Substitutions in a nanobody designed against a ferric uptake regulator

The target is a Fur family ferric uptake regulator from Geovibrionaceae.

Target sequence: MYDKILREKDLKVTPQRIFILEEIKKMGHASVEDLHEKVKNFYSSVSLATIYKNIHLLVEEDILTEVPVHGRKPVYEINIGDHVHVTCPHCGNVEDLMDVDTEPFIKEAVRQTGRKYERVAVMLQGACPKCNN

Starting nanobody, numbered sequentially rather than by an antibody scheme: QVQLQESGGGSVQAGGSLRLSCVASGSTSSILVMDWYRQAPGKQRELVAGIVRDGTTYYGDFVKGRFTISRDNAKNTVYLQMDSLKPEDTAVYYCAALDLRSDLDPMDYWGHGTQVTVSS

Computed backbone of the complex, before any changes:
């Protein structure tokens, strides 16, 4: 599966890239440090710089999406198109809201500007249940 | 075609500070990461710190907040501020750079190194 996606983007198919993509899918949202720790279990000589390189390349090719977290390092997810994220400013937890429609934001922007928009990112910040008593 | 030039090494007493500089020249626009590594005699080369093009920084475990990496984009220069130096920090310090699109592993470009000596 990921080998086909990498080939379509003219990226070399390597065991490290396949492993990174599969681990991000399992975790849902992953930091580079957590990924590096996982990758080192199988590829003990892999550096943080190499993980950052692969992550940034995969984001540039739209295979991954970068999810900003206020006051923390970003996390990364498999690109599944536009959707809403919810972040906790206290613990840094990130969740997807897949049932929230982002189209109304685009429609209102088109109405006001007359322009076309290709992507929308919506980030909600609020205390998660664990941090909110 | 990237050249890296380190400077700022030298001798200090324990508890002292040094600031290393790494100036990048040549075709620098595709560089994603710049790292500092060090190698003491008889030891393997180890990561000290790194800075990503987006400003993200990371550090080796031994740093424990004593060192700070930073960048001046106008000068194509990366700095390593080293405070609270210990004799164990004695090593040759190398600047290294990694290109976003390179398939090379390890780092694509290396400087020649600068000696840091910390006396007790």
């Amino acid at each position: 599966m990921y080998d086909k996606i990498l080939r379509e983007k003219d990226l070399k198919v390597t065991p490290q890239r396949i492993f990174i993509l599969e681990e991000i899918k399992k975790m849902g949202h992953a930091s580079v440090e957590d990924l590096h720790e996982k990758v080192k279990n199988f590829y003990s000589s892999v550096s943080l710089a190499t993980i950052y390189k692969n992550i940034h390349l995969l984001v540039e090719e739209d295979i991954l999406t970068e999810v900003p977290v206020h006051g923390r390092k970003p996390v990364y997810e498999i690109n599944i198109g536009d959707h809403v994220h919810v972040t906790c400013p206290h613990c840094g937890n990130v969740e997807d809201l897949m049932d929230v429609d982002t189209e109304p934001f685009i429609k209102e922007a088109v109405r006001q500007t007359g322009r076309k928009y290709e992507r929308v990112a919506v980030m909600l910040q609020g205390a998660c249940p664990k941090c909110n008593n | 075609q990237v050249q890296l030039q380190e400077s700022g090494g030298g001798s200090v007493q324990a508890g002292g500070s040094l600031r290393l500089s790494c100036v990048a020249s040549g075709s620098t626009s595709s560089i994603l990461v710049m790292d500092w590594y060090r190698q003491a005699p008889g030891k393997q080369r180890e990561l000290v710190a790194g800075i990503v093009r987006d400003g993200t920084t990371y550090y080796g475990d031994f740093v424990k907040g004593r060192f700070t990496i930073s960048r001046d984009n106008a000068k194509n220069t990366v700095y390593l501020q080293m405070d609270s130096l210990k004799p164990e920090d004695t090593a040759v310090y190398y600047c290294a750079a990694l290109d976003l699109r390179s398939d090379l592993d390890p780092m694509d470009y290396w400087g020649h190194g600068t000696q840091v000596t910390v006396s007790s």

All structures and changes in binding described here are computational predictions, and none has been measured experimentally.

The first design carries D105L in CDR3 and is a far poorer predicted binder than the starting nanobody, which serves as the baseline. The original aspartate only grazes T50 of the target. With leucine, the nanobody can no longer be placed on the target with confidence, an effect that so marginal a contact does not explain.

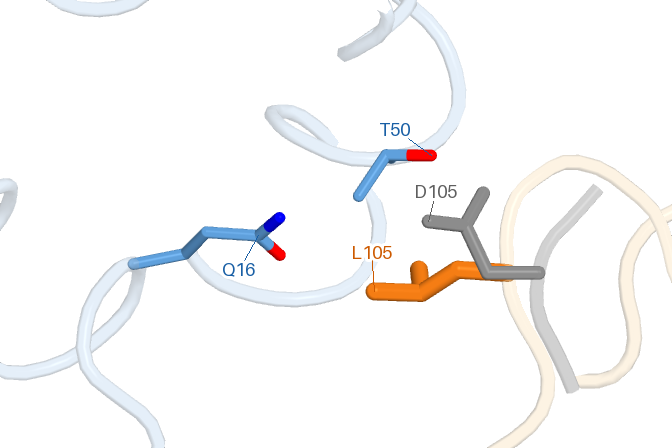
D105L beside target residues Q16 and T50, with the old side chain in gray, the new one in orange and the target's residues in blue. Only one of the repeated predictions is pictured each time, with dashes for its possible hydrogen bonds; some don't hold up in repeat predictions, and the text doesn't count them.

D105K, at the same position, gives a large predicted loss. Reversing the charge also leaves the complex without a reliable arrangement. One possibility is that aspartate helps this version of CDR3 hold its shape, although the contacts do not establish this.

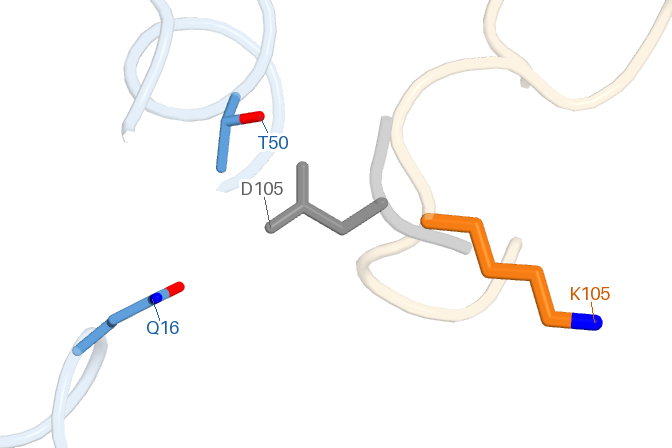
D105K with target residues Q16 and T50.

With V52Q in CDR2, predicted binding is much weaker. The nanobody's valine rests against Y52 and H56 on a target helix, whereas the glutamine variant has no dependable placement. A compact, nonpolar side chain probably suits these two rings better than a longer, polar amide.

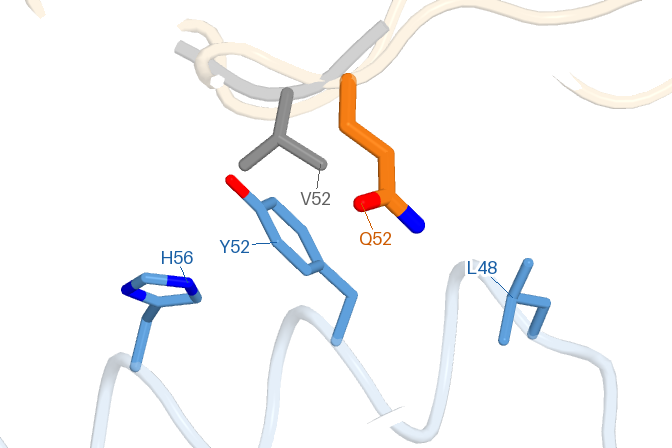
V52Q with target residues L48, Y52 and H56.

Y58S, also in CDR2, makes a far poorer predicted binder. The tyrosine lies against target L48 and Y52, and without it the binding mode is uncertain. Serine keeps a hydroxyl group but lacks the ring, which suggests that covering this hydrophobic patch matters.

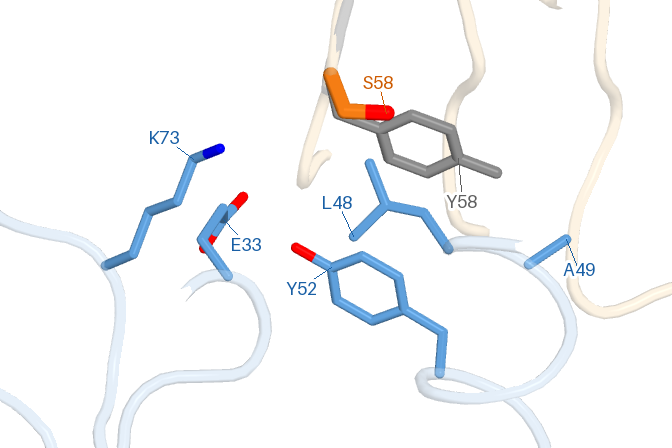
Y58S, laid onto the baseline pose, with target residues E33, L48, A49, Y52 and K73.

The CDR3 substitution L100F produces a large predicted loss. Leucine contacts target H56 and L57, while the phenylalanine variant yields no convincing complex. Both side chains are hydrophobic, so the larger, more rigid ring may simply fit this stretch of helix badly.

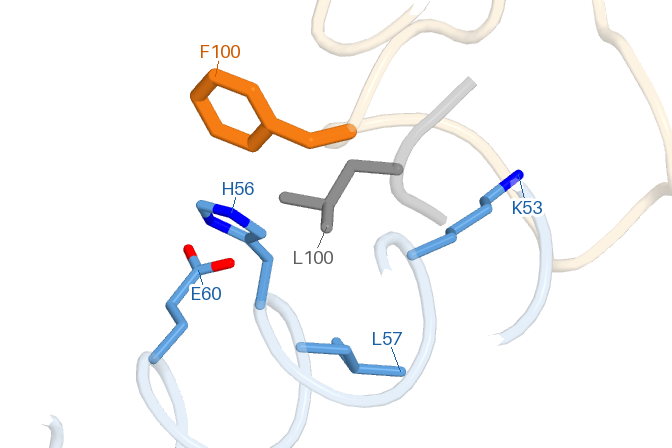
L100F with target residues K53, H56, L57 and E60.

Y58W weakens predicted binding sharply. Tryptophan preserves the aromatic character that tyrosine presents to target L48 and Y52, yet no reliable pose emerges. Aromaticity alone appears insufficient, and the size and shape of the ring probably count as well.

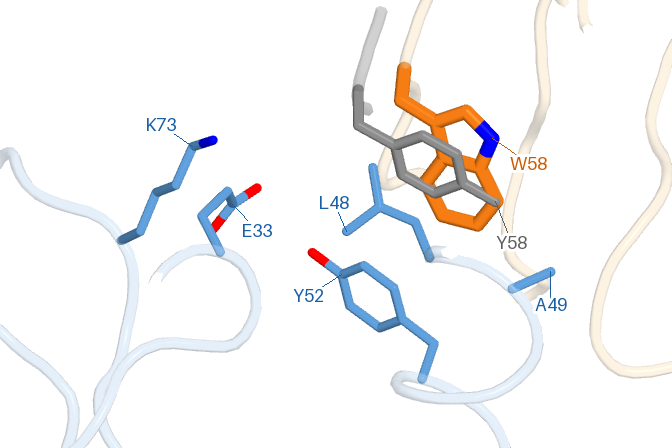
Y58W with target residues E33, L48, A49, Y52 and K73.

The design with L98I in CDR3 is a better predicted binder and becomes the baseline. Isoleucine touches the same target residues as leucine, A49 and K53, so the contacts do not account for the gain. Moving the branch point nearer the backbone may subtly alter the fit or the conformation of the loop.

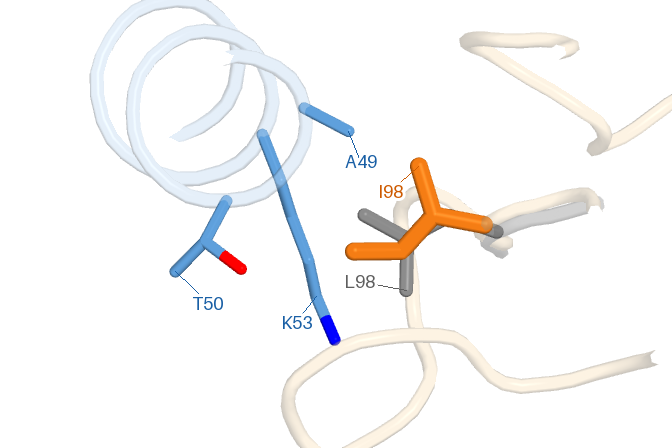
L98I with target residues A49, T50 and K53.

Adding L32F in CDR1 gives a predicted gain, and the baseline now carries L32F+L98I. Phenylalanine retains the leucine's contacts with target K53 and H56 and also reaches target Y52, while the nanobody's I98 picks up a contact with target T50. The broader ring plausibly covers more of the helix face, where it can meet both aromatic side chains and the aliphatic stem of the lysine.

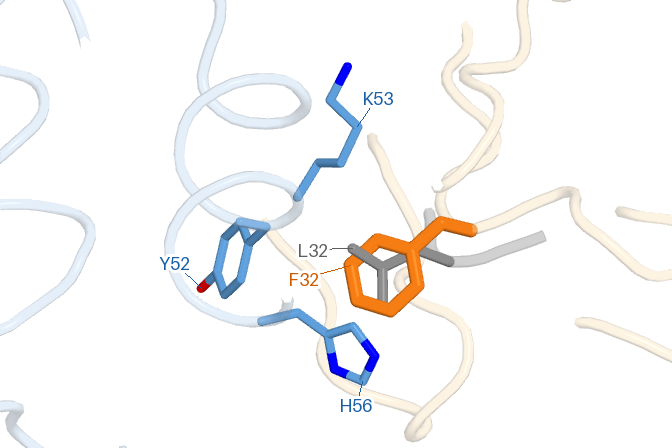
L32F with target residues Y52, K53 and H56.

R101Y in CDR3 leaves predicted binding essentially unchanged and is not kept. In the starting complex, the arginine touches target L57 and forms salt bridges with target E60 and E61. In the present baseline it has no persistent partner on the target, and tyrosine finds none either, which is consistent with the neutral result.

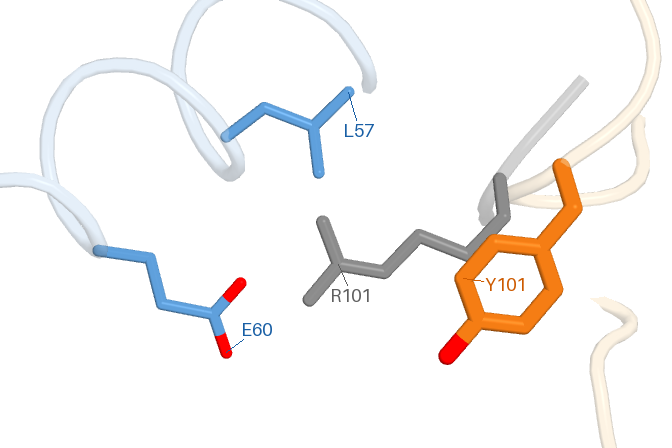
R101Y with target residues L57 and E60.

P106G, further along CDR3, brings neither a predicted gain nor a loss. Proline makes no lasting contact with the target, and glycine only brushes target T50. The added backbone freedom seems to offer little by itself, and the baseline retains proline.

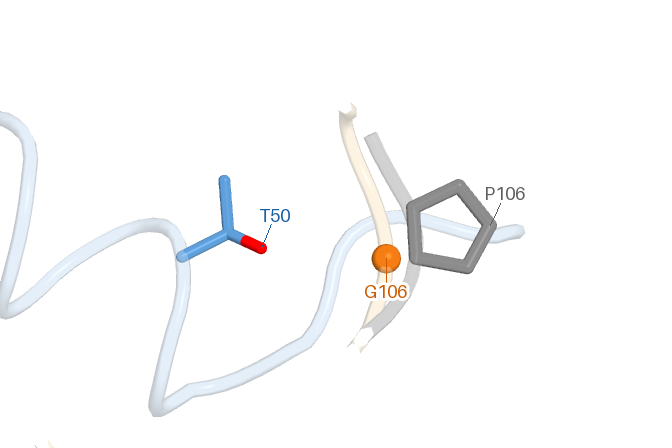
P106G with target residue T50.

With Y58I, the nanobody is a much poorer predicted binder. The tyrosine's contacts with target L48 and Y52 give way to an uncertain placement. Isoleucine is hydrophobic, but its short, branched side chain apparently cannot stand in for the flat ring.

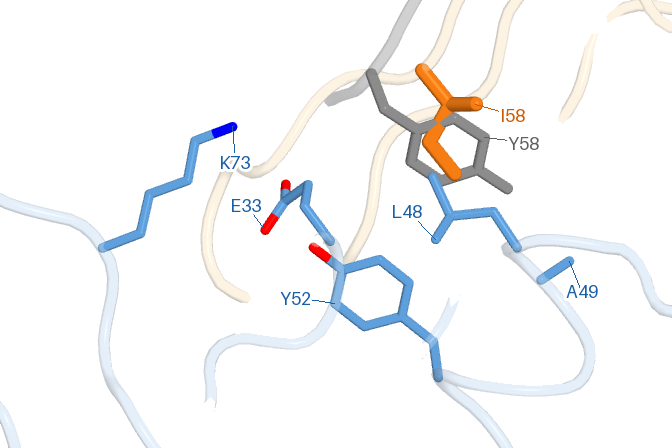
Y58I with target residues E33, L48, A49, Y52 and K73.

Y58A causes a large predicted loss. A methyl group could cover little of target L48 and Y52, and again no trustworthy complex is obtained. Since serine, tryptophan, isoleucine and alanine all fare badly, the site seems to favor the particular shape of tyrosine. None of these designs isolates the role of its hydroxyl group.

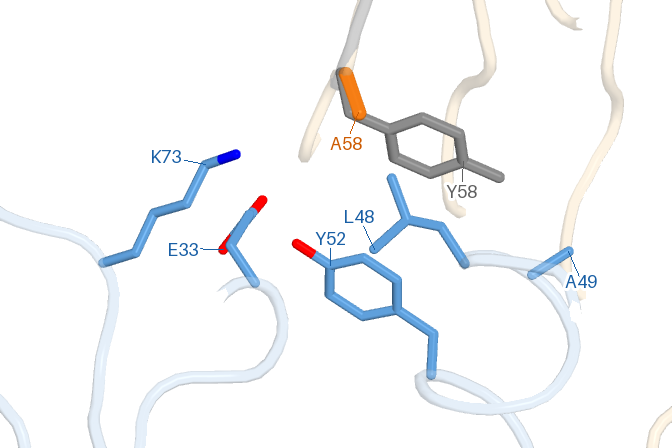
Y58A, laid onto the baseline pose, with target residues E33, L48, A49, Y52 and K73.

For S102D in CDR3, predicted binding is about the same, and the baseline stands. Serine hydrogen bonds to target K53, in part through backbone atoms. Aspartate holds no stable contact, despite a charge that could pair with lysine, and the neighboring nanobody residue D103 no longer rests against target K12. The contacts leave unexplained why these losses cost so little.

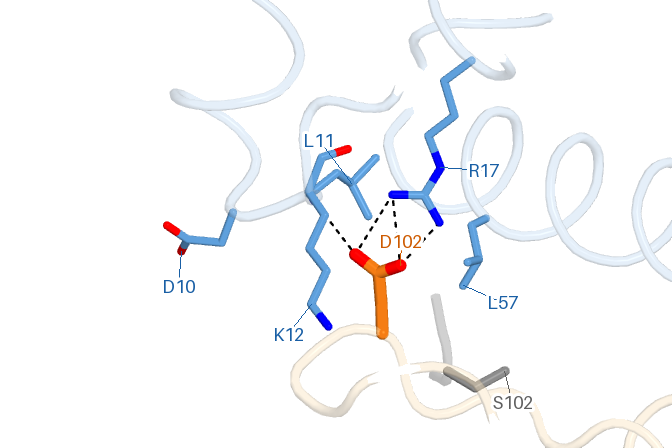
S102D, with the baseline nanobody laid onto the new pose, and target residues D10, L11, K12, R17 and L57.

The combination T56I+Y58G+D99F+L100R, spanning CDR2 and CDR3, is a far poorer predicted binder. In the baseline, nanobody T56 contacts target Y52 and K73, Y58 covers target L48 and Y52, D99 lightly touches target K53, and L100 meets target H56 and L57. The variant cannot be positioned reliably. Removal of Y58 is a likely contributor, given the single substitutions there, but the four effects cannot be separated.

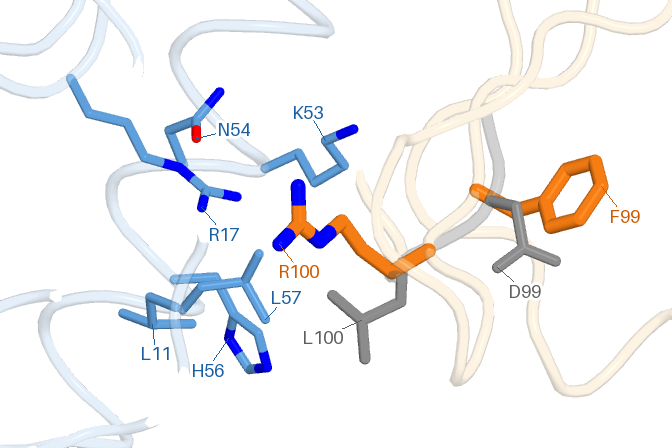
L100R and D99F, laid onto the baseline pose, with target residues L11, R17, K53, N54, H56 and L57.

The combination I98L+L104S+D105L+P106G, all within CDR3, strengthens predicted binding and becomes the baseline. Position 98 returns to leucine, keeping target A49 and K53 but releasing T50. At position 104, leucine's contacts with target T14 and R17 are exchanged for a backbone hydrogen bond between the serine and target T50, and G106 forms another to the same threonine. Where D105 only skimmed target T50, L105 now lies against target Q16, Y43 and V46. It also pairs backbone to backbone with target S47 and makes further backbone hydrogen bonds to S47 and T50. Elsewhere, nanobody L100 loses its contact with target H56.

In earlier baselines, D105L alone gives a large predicted loss and P106G alone is neutral, so the effect of a substitution here appears to depend on its surroundings. A reasonable inference is that smaller, more flexible neighbors let the loop settle against the target and bring leucine to a largely nonpolar patch. The gain cannot be assigned to any one of the four substitutions.

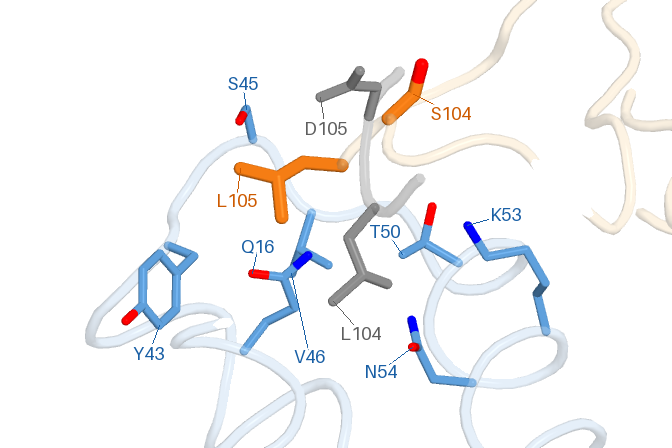
D105L and L104S with target residues Q16, Y43, S45, V46, T50, K53 and N54.

G106D makes no appreciable difference to predicted binding and is not carried forward. The glycine's backbone hydrogen bond to target T50 is replaced by glancing contacts with target S45, S47 and T50, and nanobody L105 loses one of its hydrogen bonds to target S47. Neither of these bonds, nor glycine itself, seems essential to the remodelled loop.

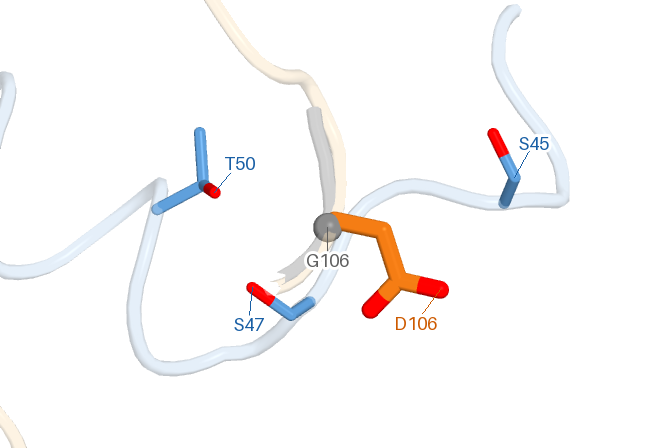
G106D with target residues S45, S47 and T50.

The design with D103G in CDR3 is a poorer predicted binder, so aspartate stays. D103 lies against target K12 and forms a salt bridge with it, whereas glycine makes only faint contact with target Q16 and K53. Nanobody L105 also loses a hydrogen bond to target S47, but the same loss is tolerated with G106D. The missing charge pair, or a looser loop, is therefore the likelier cause.

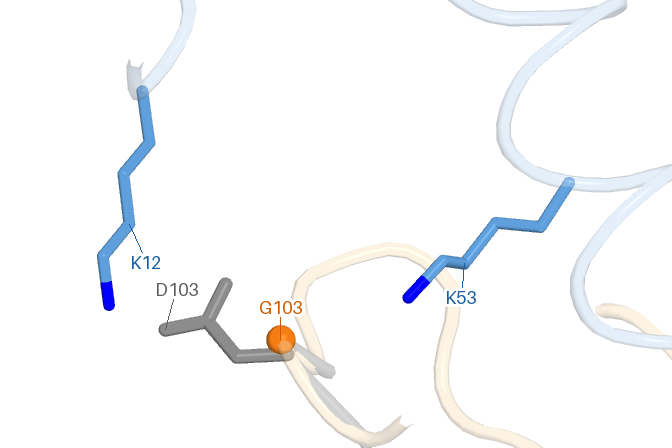
D103G with target residues K12 and K53.

D35N, at the end of CDR1, results in a large predicted loss and is discarded. Aspartate and asparagine both make only slight contact with target A49, and the differences appear in CDR3 instead. Nanobody S104 loses its hydrogen bond to target T50, and L105 loses both its contact with target Q16 and its backbone pairing with target S47. D35 may thus act indirectly, by supporting the conformation of CDR3.

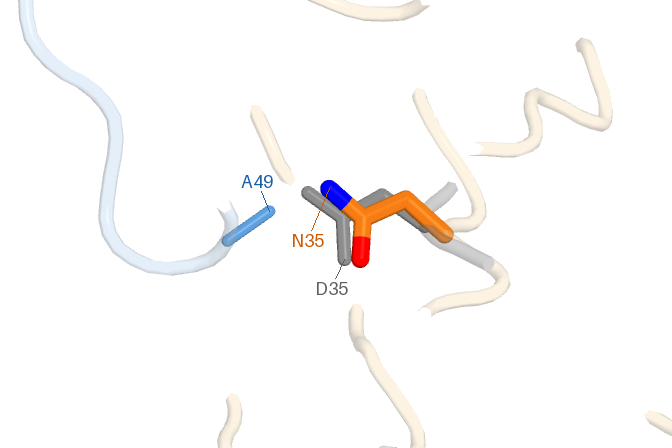
D35N with target residue A49.

The best design overall is L32F+L104S+D105L+P106G, with position 98 restored to its original leucine. It is a far better predicted binder than the starting nanobody, although confidence in its modelled interface is only moderate.

Final sequence: QVQLQESGGGSVQAGGSLRLSCVASGSTSSIFVMDWYRQAPGKQRELVAGIVRDGTTYYGDFVKGRFTISRDNAKNTVYLQMDSLKPEDTAVYYCAALDLRSDSLGMDYWGHGTQVTVSS

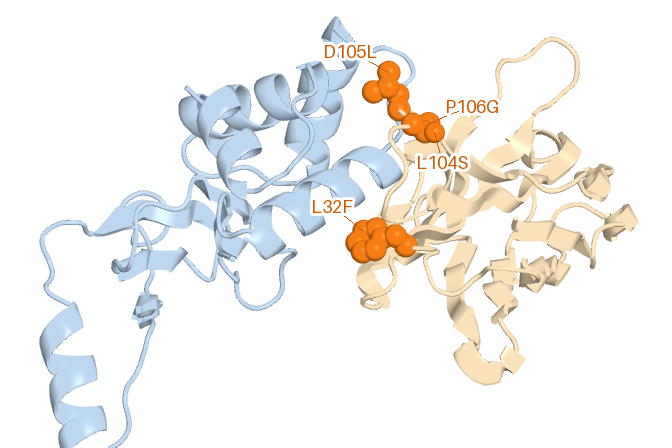
The whole final complex, with the target in pale blue, the nanobody in pale orange and the side chains that differ from the start as orange spheres.

Taken together, the predictions favor a binder that covers the target's helical face from L48 to L57 with closely fitting nonpolar and aromatic side chains. On the nanobody, this means phenylalanine at position 32 against target Y52, K53 and H56, tyrosine at 58 against target L48 and Y52, a compact valine at 52 against target Y52, and leucine at 100 against target L57. A branched aliphatic residue at 98 joins nanobody V33 and M107 around target A49. The predictions also favor a CDR3 that pairs an acidic residue at 103 with target K12, makes backbone hydrogen bonds with target S47 and T50, and presents leucine at 105 to target Q16, Y43 and V46, with that leucine introduced together with changes to its neighbors.

Positions 101, 102 and 106 tolerate the single substitutions tried, without predicted benefit. The changes the predictions argue against are replacing Y58, placing a longer polar residue at 52 or an aromatic ring at 100, removing the carboxylate at 35 or 103, and altering 105 alone within the original loop.